A nanobody against bacterial ribosomal protein bS16

The surface covered by this nanobody lay on bS16, a protein of the bacterial small ribosomal subunit. It comprised a basic loop, a strand patch bearing aromatic side chains, a second loop with an exposed leucine, and one face of a helix.

Target sequence: MAVHLRLARTGRHKRPMYRVVAADSRKARDGRFIEILGIFDPLKEAGVPELKQERVLTWLHQGAQPTVTVRTLLRRAGVWKQFEAEKSAKEKAPAEKSTQKKASAKA

Starting nanobody: EVQLVESGGGLVQPGRSLTLSCAASGFSVADAVLGWYRQAPGKQRELVAAIDGDRPSYADSVKGRFTISRDNAKNSIYLQMNSLRPEDTALYYCAAFLPETFRLYWGQGTQVTVSS

All structures and binding effects described here were computed, and none was measured in a laboratory. Numbering is sequential along each chain, not by an antibody scheme, and residues belong to the binder unless marked as the target's.

In the starting model, V33, L47 and L104 surrounded target L43. In CDR2, D52 formed a salt bridge with target R9, while CDR3 laid F97 and F102 against target F40. Each trial made two replacements in the parent, meaning the best design so far.

In trial 1, editing the binder by S57G and L104Q was predicted to make it bind far less strongly. S57 had hydrogen-bonded to the backbone of target K14, and L104 had rested on target L43. Glycine removed a hydroxyl and glutamine put a polar group beside a hydrophobic one, so either could have hurt. The variant could not be placed reliably, and the parent stayed.

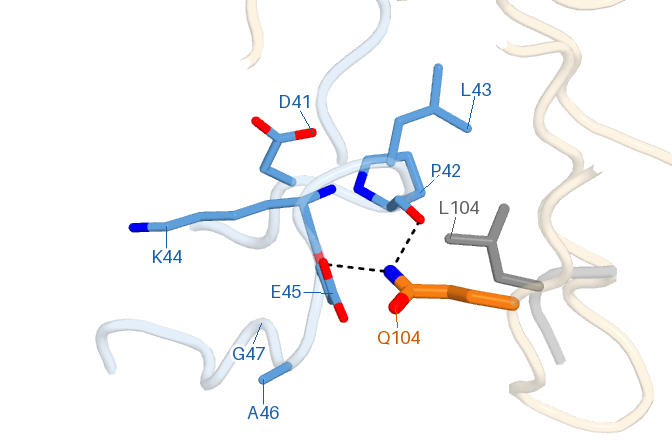
L104Q near target P42, L43 and K44, with the old side chain gray, the new one orange and target residues blue. In every panel, a dashed line is a polar contact in that particular model; some don't hold up in repeat predictions, and the text doesn't count them.

Trial 2 examined V33L with F97I, and predicted binding was greatly diminished. V33, in CDR1, had touched target P16 and L43, while F97 had met target F40 and P42. Both replacements were hydrophobic, yet no dependable complex emerged, suggesting that shape mattered too.

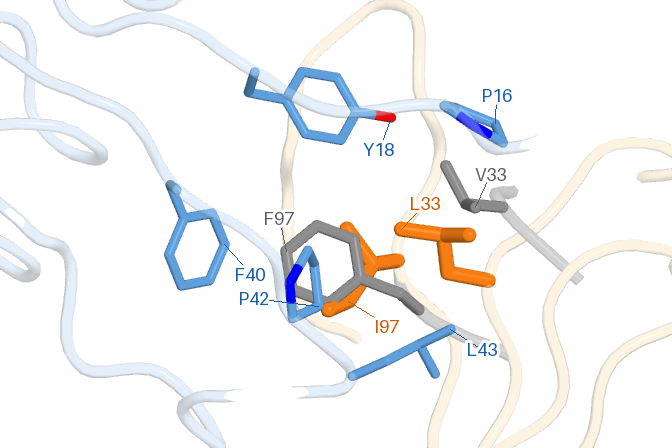
V33L and F97I near target P16, F40, P42 and L43.

In trial 3, the P56Y and F102Q variant was set against the parent, and its computed binding was far inferior. P56, in CDR2, had only grazed target K14, whereas F102 had contacted target L7, F40, T69 and L73. Losing that broad hydrophobic contact seemed the likelier cause, although the new arrangement was unresolved.

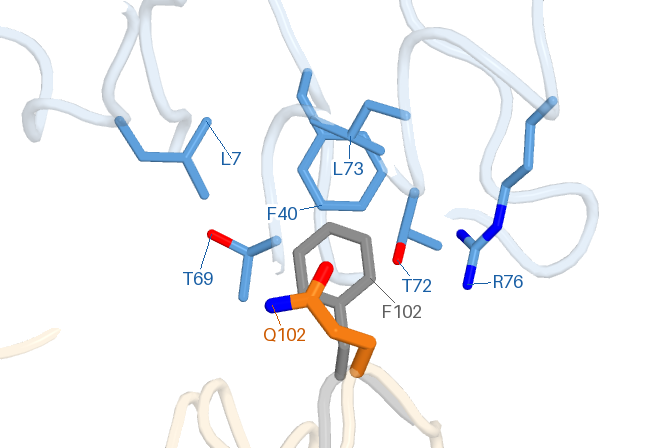
F102Q, laid onto the parent's pose, near target L7, F40, T69 and L73.

With F97M and F102S, the trial 4 binder was expected to bind much less strongly. Both rings that had met target F40 were gone, and no convincing fit was found. A flexible methionine and a small polar serine presumably could not cover the same patch.

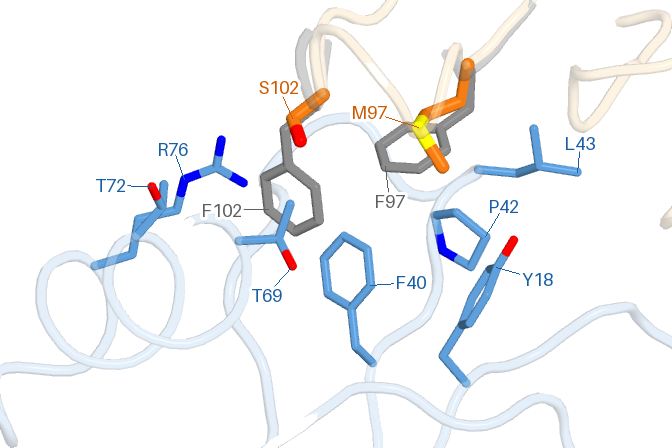
F102S and F97M, laid onto the parent's pose, near target F40, P42 and T69.

Trial 5 tested D52N with F97Y, and modelled binding fell sharply. Asparagine lacked the charge that had paired with target R9, and tyrosine added a hydroxyl to the ring beside target F40 and P42. Either was a plausible cost, but the variant's contacts remained uncertain.

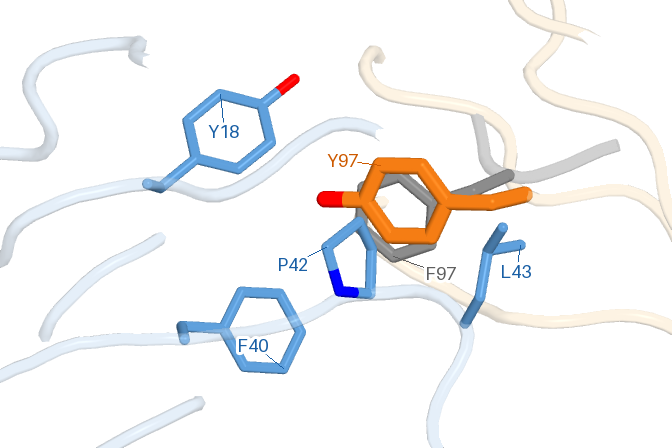
F97Y near target Y18, F40 and P42.

In trial 6, the R55K and F102R variant was far inferior to the parent in predicted binding. R55, in CDR2, had made no steady contact. No reliable structure resulted, but suspicion fell on R102, which put a charge where a ring had covered hydrophobic surface, near target R76.

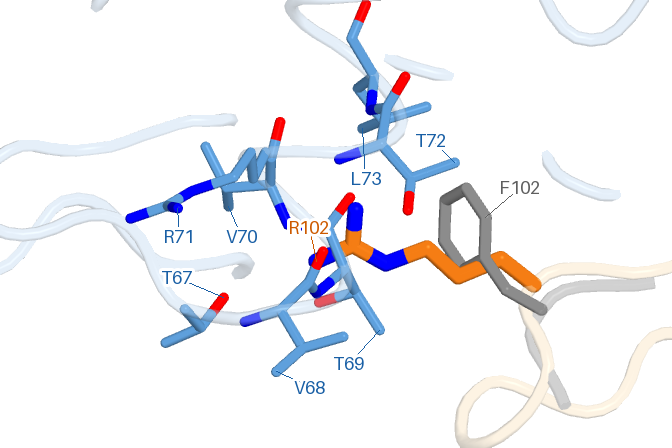
F102R, laid onto the parent's pose, near target T69, T72 and L73.

Edited by V33Y and P99N in trial 7, the binder was predicted to bind less strongly. Tyrosine may have crowded valine's place against target P16 and L43, while P99, in CDR3, had merely brushed target Y18 and T69. The variant's placement was uncertain, and the starting design remained the parent.

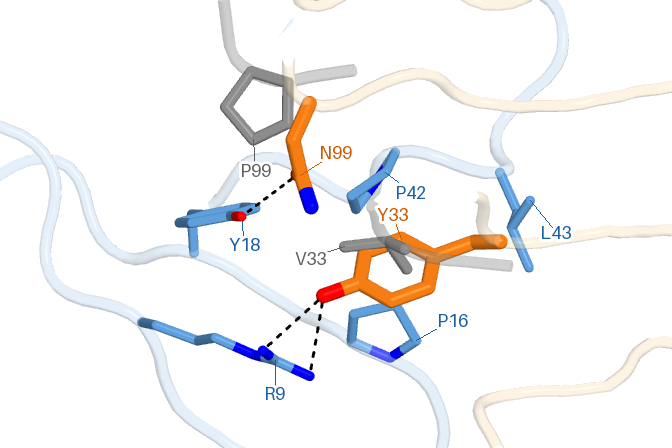
V33Y and P99N near target P16, Y18 and L43.

Trial 8 examined S57K with P99W, and predicted binding was greatly enhanced. Where serine had bonded to the backbone of target K14, lysine reached the backbone of target G11 and H13 and lay along target K14 and R15. Tryptophan turned proline's glancing touch into packing against target L7, Y18, F40 and T69, plausibly filling space left open before.

Elsewhere, D52 gained a hydrogen bond to target Y18, framework D60 a salt bridge to target K14, and framework Y37 packing against target L43, while F102 left target L7. Neither replacement could be credited alone, and both were carried forward.

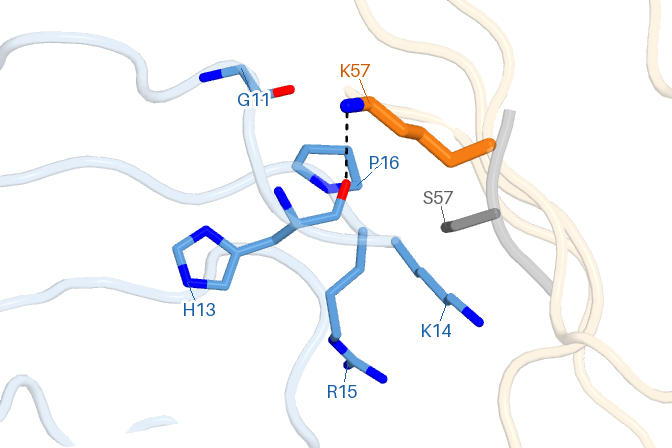
S57K near target G11, H13, K14 and R15.

In trial 9, the K57E and F97L variant was compared with this new parent, and its computed binding was far inferior. Glutamate might seem suited to a basic loop, but it could not donate lysine's hydrogen bonds to the target backbone. Leucine meanwhile removed the ring against target F40 and P42. No trustworthy complex was obtained.

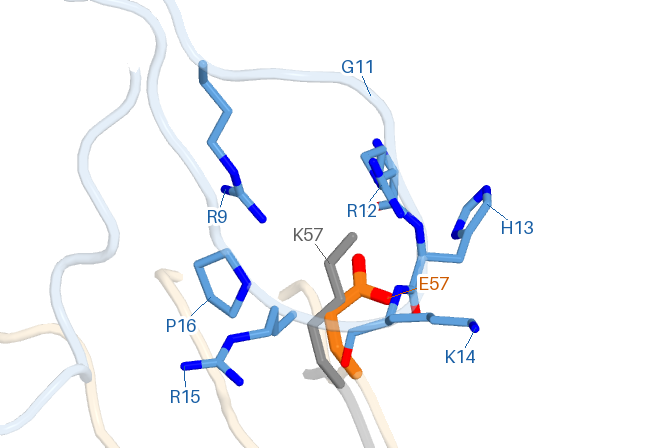
K57E near target G11, H13 and K14.

Given R55K and L104K in trial 10, the binder was expected to bind far less strongly. The first replacement kept a positive charge that had sat near target R9, and the second made a partner of target L43 charged. The latter seemed more disruptive, though the binding geometry was unresolved.

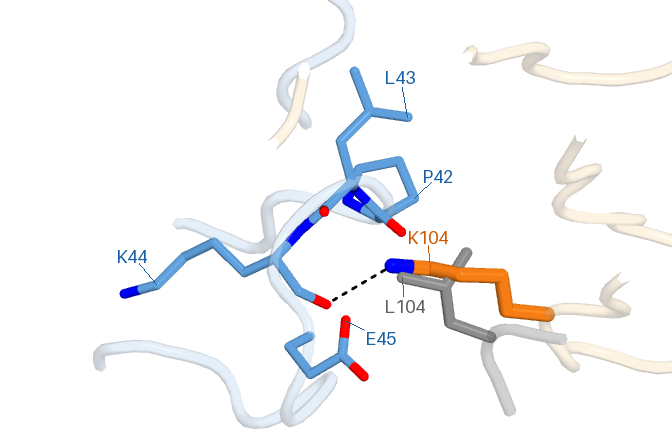
L104K near target L43, K44 and E45.

Trial 11 tested K57T with F102L, and modelled binding was enhanced. Threonine exchanged lysine's hydrogen bonds for one to the backbone of target K14, and still leaned on that residue. F102 had by then contacted target F40, T72, L73 and R76; leucine settled on target T69 and T72 and kept the backbone hydrogen bond to target R76. D52 also gained packing against target R9. These contacts did not clearly explain the gain, but both replacements entered the parent.

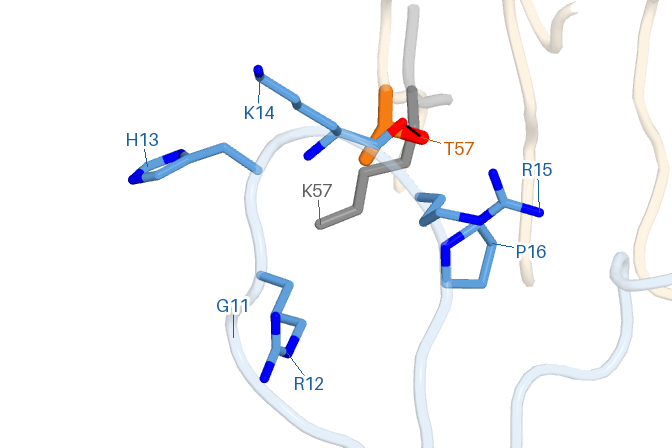
K57T near target H13, K14 and R15.

In trial 12, the D52L and L102K variant fell far below the parent in predicted binding. D52 had engaged target R9, P16 and Y18, and leucine could supply neither its salt bridge nor its side-chain hydrogen bond. Lysine brought a like charge toward target R76. Both probably hurt, and no credible fit appeared.

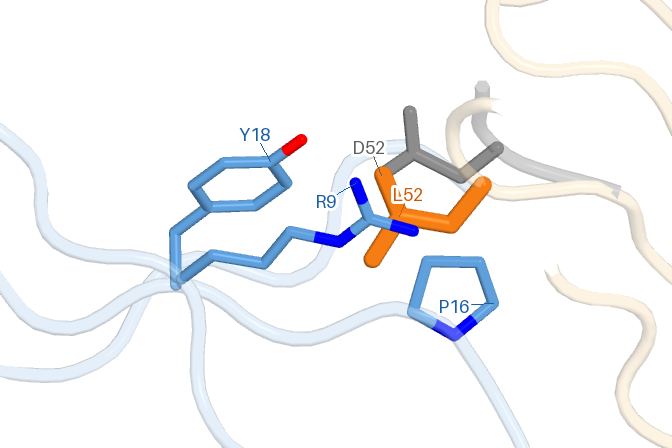
D52L, laid onto the parent's pose, near target R9, P16 and Y18.

With T57N and W99F, the trial 13 binder was predicted to bind less strongly. Asparagine still touched target K14 but lost the hydrogen bond to its backbone. Phenylalanine kept target Y18 but no longer reached target L7. Either loss could have explained the decline.

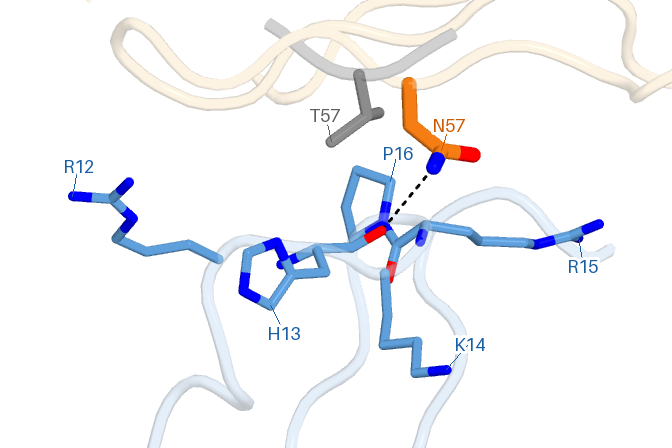
T57N near target H13, K14 and R15.

Trial 14 examined D52G with L104Y, and computed binding was greatly diminished. Glycine removed the carboxylate that had linked target R9 and Y18, and tyrosine may have been too bulky for leucine's place against target L43. The new contacts could not be established.

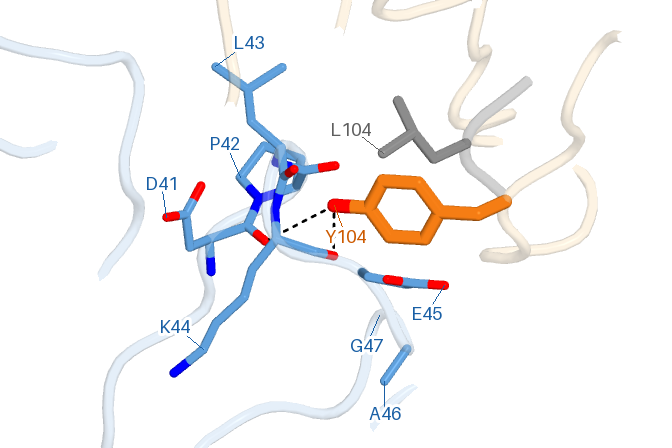
L104Y near target P42, L43 and E45.

In trial 15, the A50M and D52V variant was set against the parent, and its predicted binding was far inferior. Both CDR2 positions had touched target P16; now both met target M17, and M50 also met target L43. The salt bridge to target R9 vanished, as did the bonds from T57 and D60 to target K14 and the contact of V33 with target P16. This suggested a shifted hold on the whole basic loop.

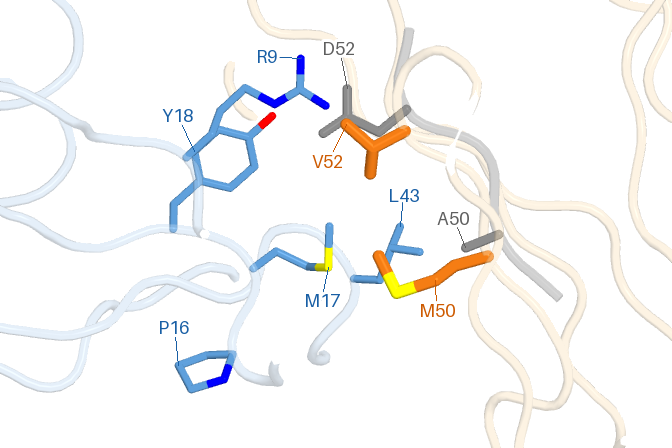
D52V and A50M near target R9, P16, M17 and L43.

Edited by W99Y and R103Q in trial 16, the binder was expected to bind much less strongly. Tyrosine kept target Y18 but lost target L7. Glutamine removed a CDR3 like charge near target R76 and scarcely touched it, and R55 no longer sat close to target R9. Any relief was apparently outweighed, with D52 also losing its packing on target R9 and D60 its salt bridge to target K14.

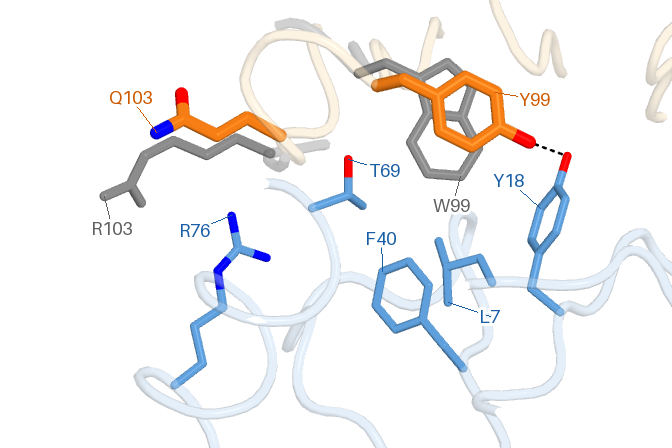
W99Y and R103Q near target L7, Y18 and R76.

Trial 17 tested F97V with L102F, and modelled binding dropped steeply, leaving no dependable structure. L102 had rested on target T69 and T72, but earlier parents had accommodated phenylalanine at that position. The likelier cause was therefore that valine was too short to cover target F40 and P42.

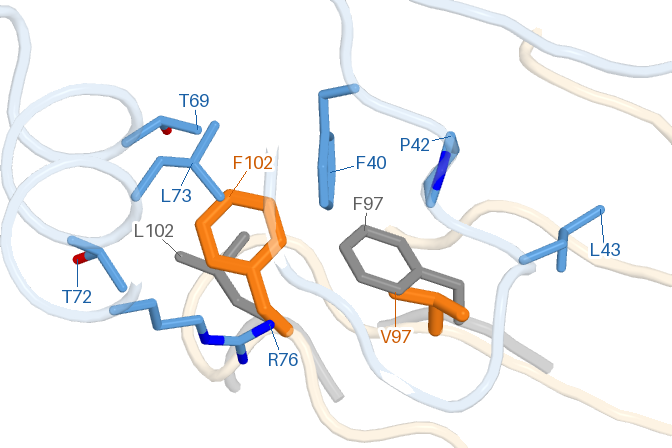
L102F and F97V near target F40, P42, T69 and T72.

In trial 18, the T57N and F97I variant was far inferior to the parent in computed binding, and could not be positioned with confidence. Asparagine had earlier lost the hydrogen bond to target K14 while still allowing a defined complex, so removing the ring against target F40 and P42 probably added to the damage.

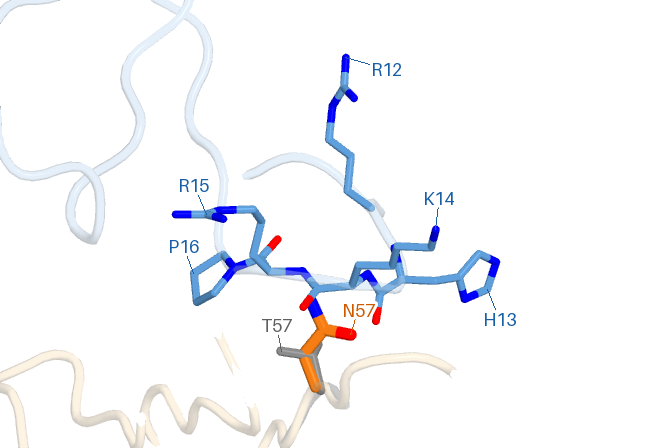
T57N, laid onto the parent's pose, near target K14, R15 and P16.

The best design overall came from trial 11. It differed from the start by S57T, P99W and F102L, and was predicted to bind far more strongly.

Final nanobody: EVQLVESGGGLVQPGRSLTLSCAASGFSVADAVLGWYRQAPGKQRELVAAIDGDRPTYADSVKGRFTISRDNAKNSIYLQMNSLRPEDTALYYCAAFLWETLRLYWGQGTQVTVSS

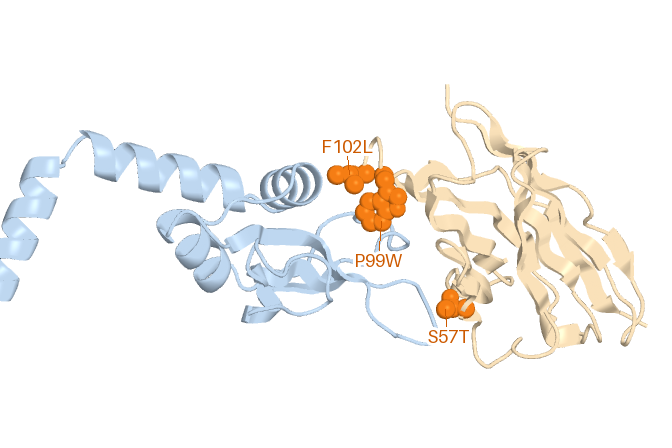
The final complex, with the target pale blue, the binder pale orange and the side chains changed by S57T, P99W and F102L as orange spheres.

Because replacements came in pairs, the preferences at single positions remained inferences. On the hydrophobic surface, the predictions favored phenylalanine at 97 against target F40 and P42, tryptophan at 99 spanning target L7 and Y18, and the aliphatic V33 and L104 around target L43. Against the helix, they favored a hydrophobic residue at 102, leucine or phenylalanine. Around the basic loop, they favored aspartate at 52 for target R9 and Y18, and a donor at 57 able to reach the target backbone, such as threonine or lysine. Framework salt bridges from D60 to target K14 and from R45 to target E45 supported the modelled interface but were never varied.

The predictions argued against removing the acid at 52, exchanging F97 even for another hydrophobic residue, shrinking the ring at 99, enlarging V33, or putting polar or charged side chains at 102 or 104.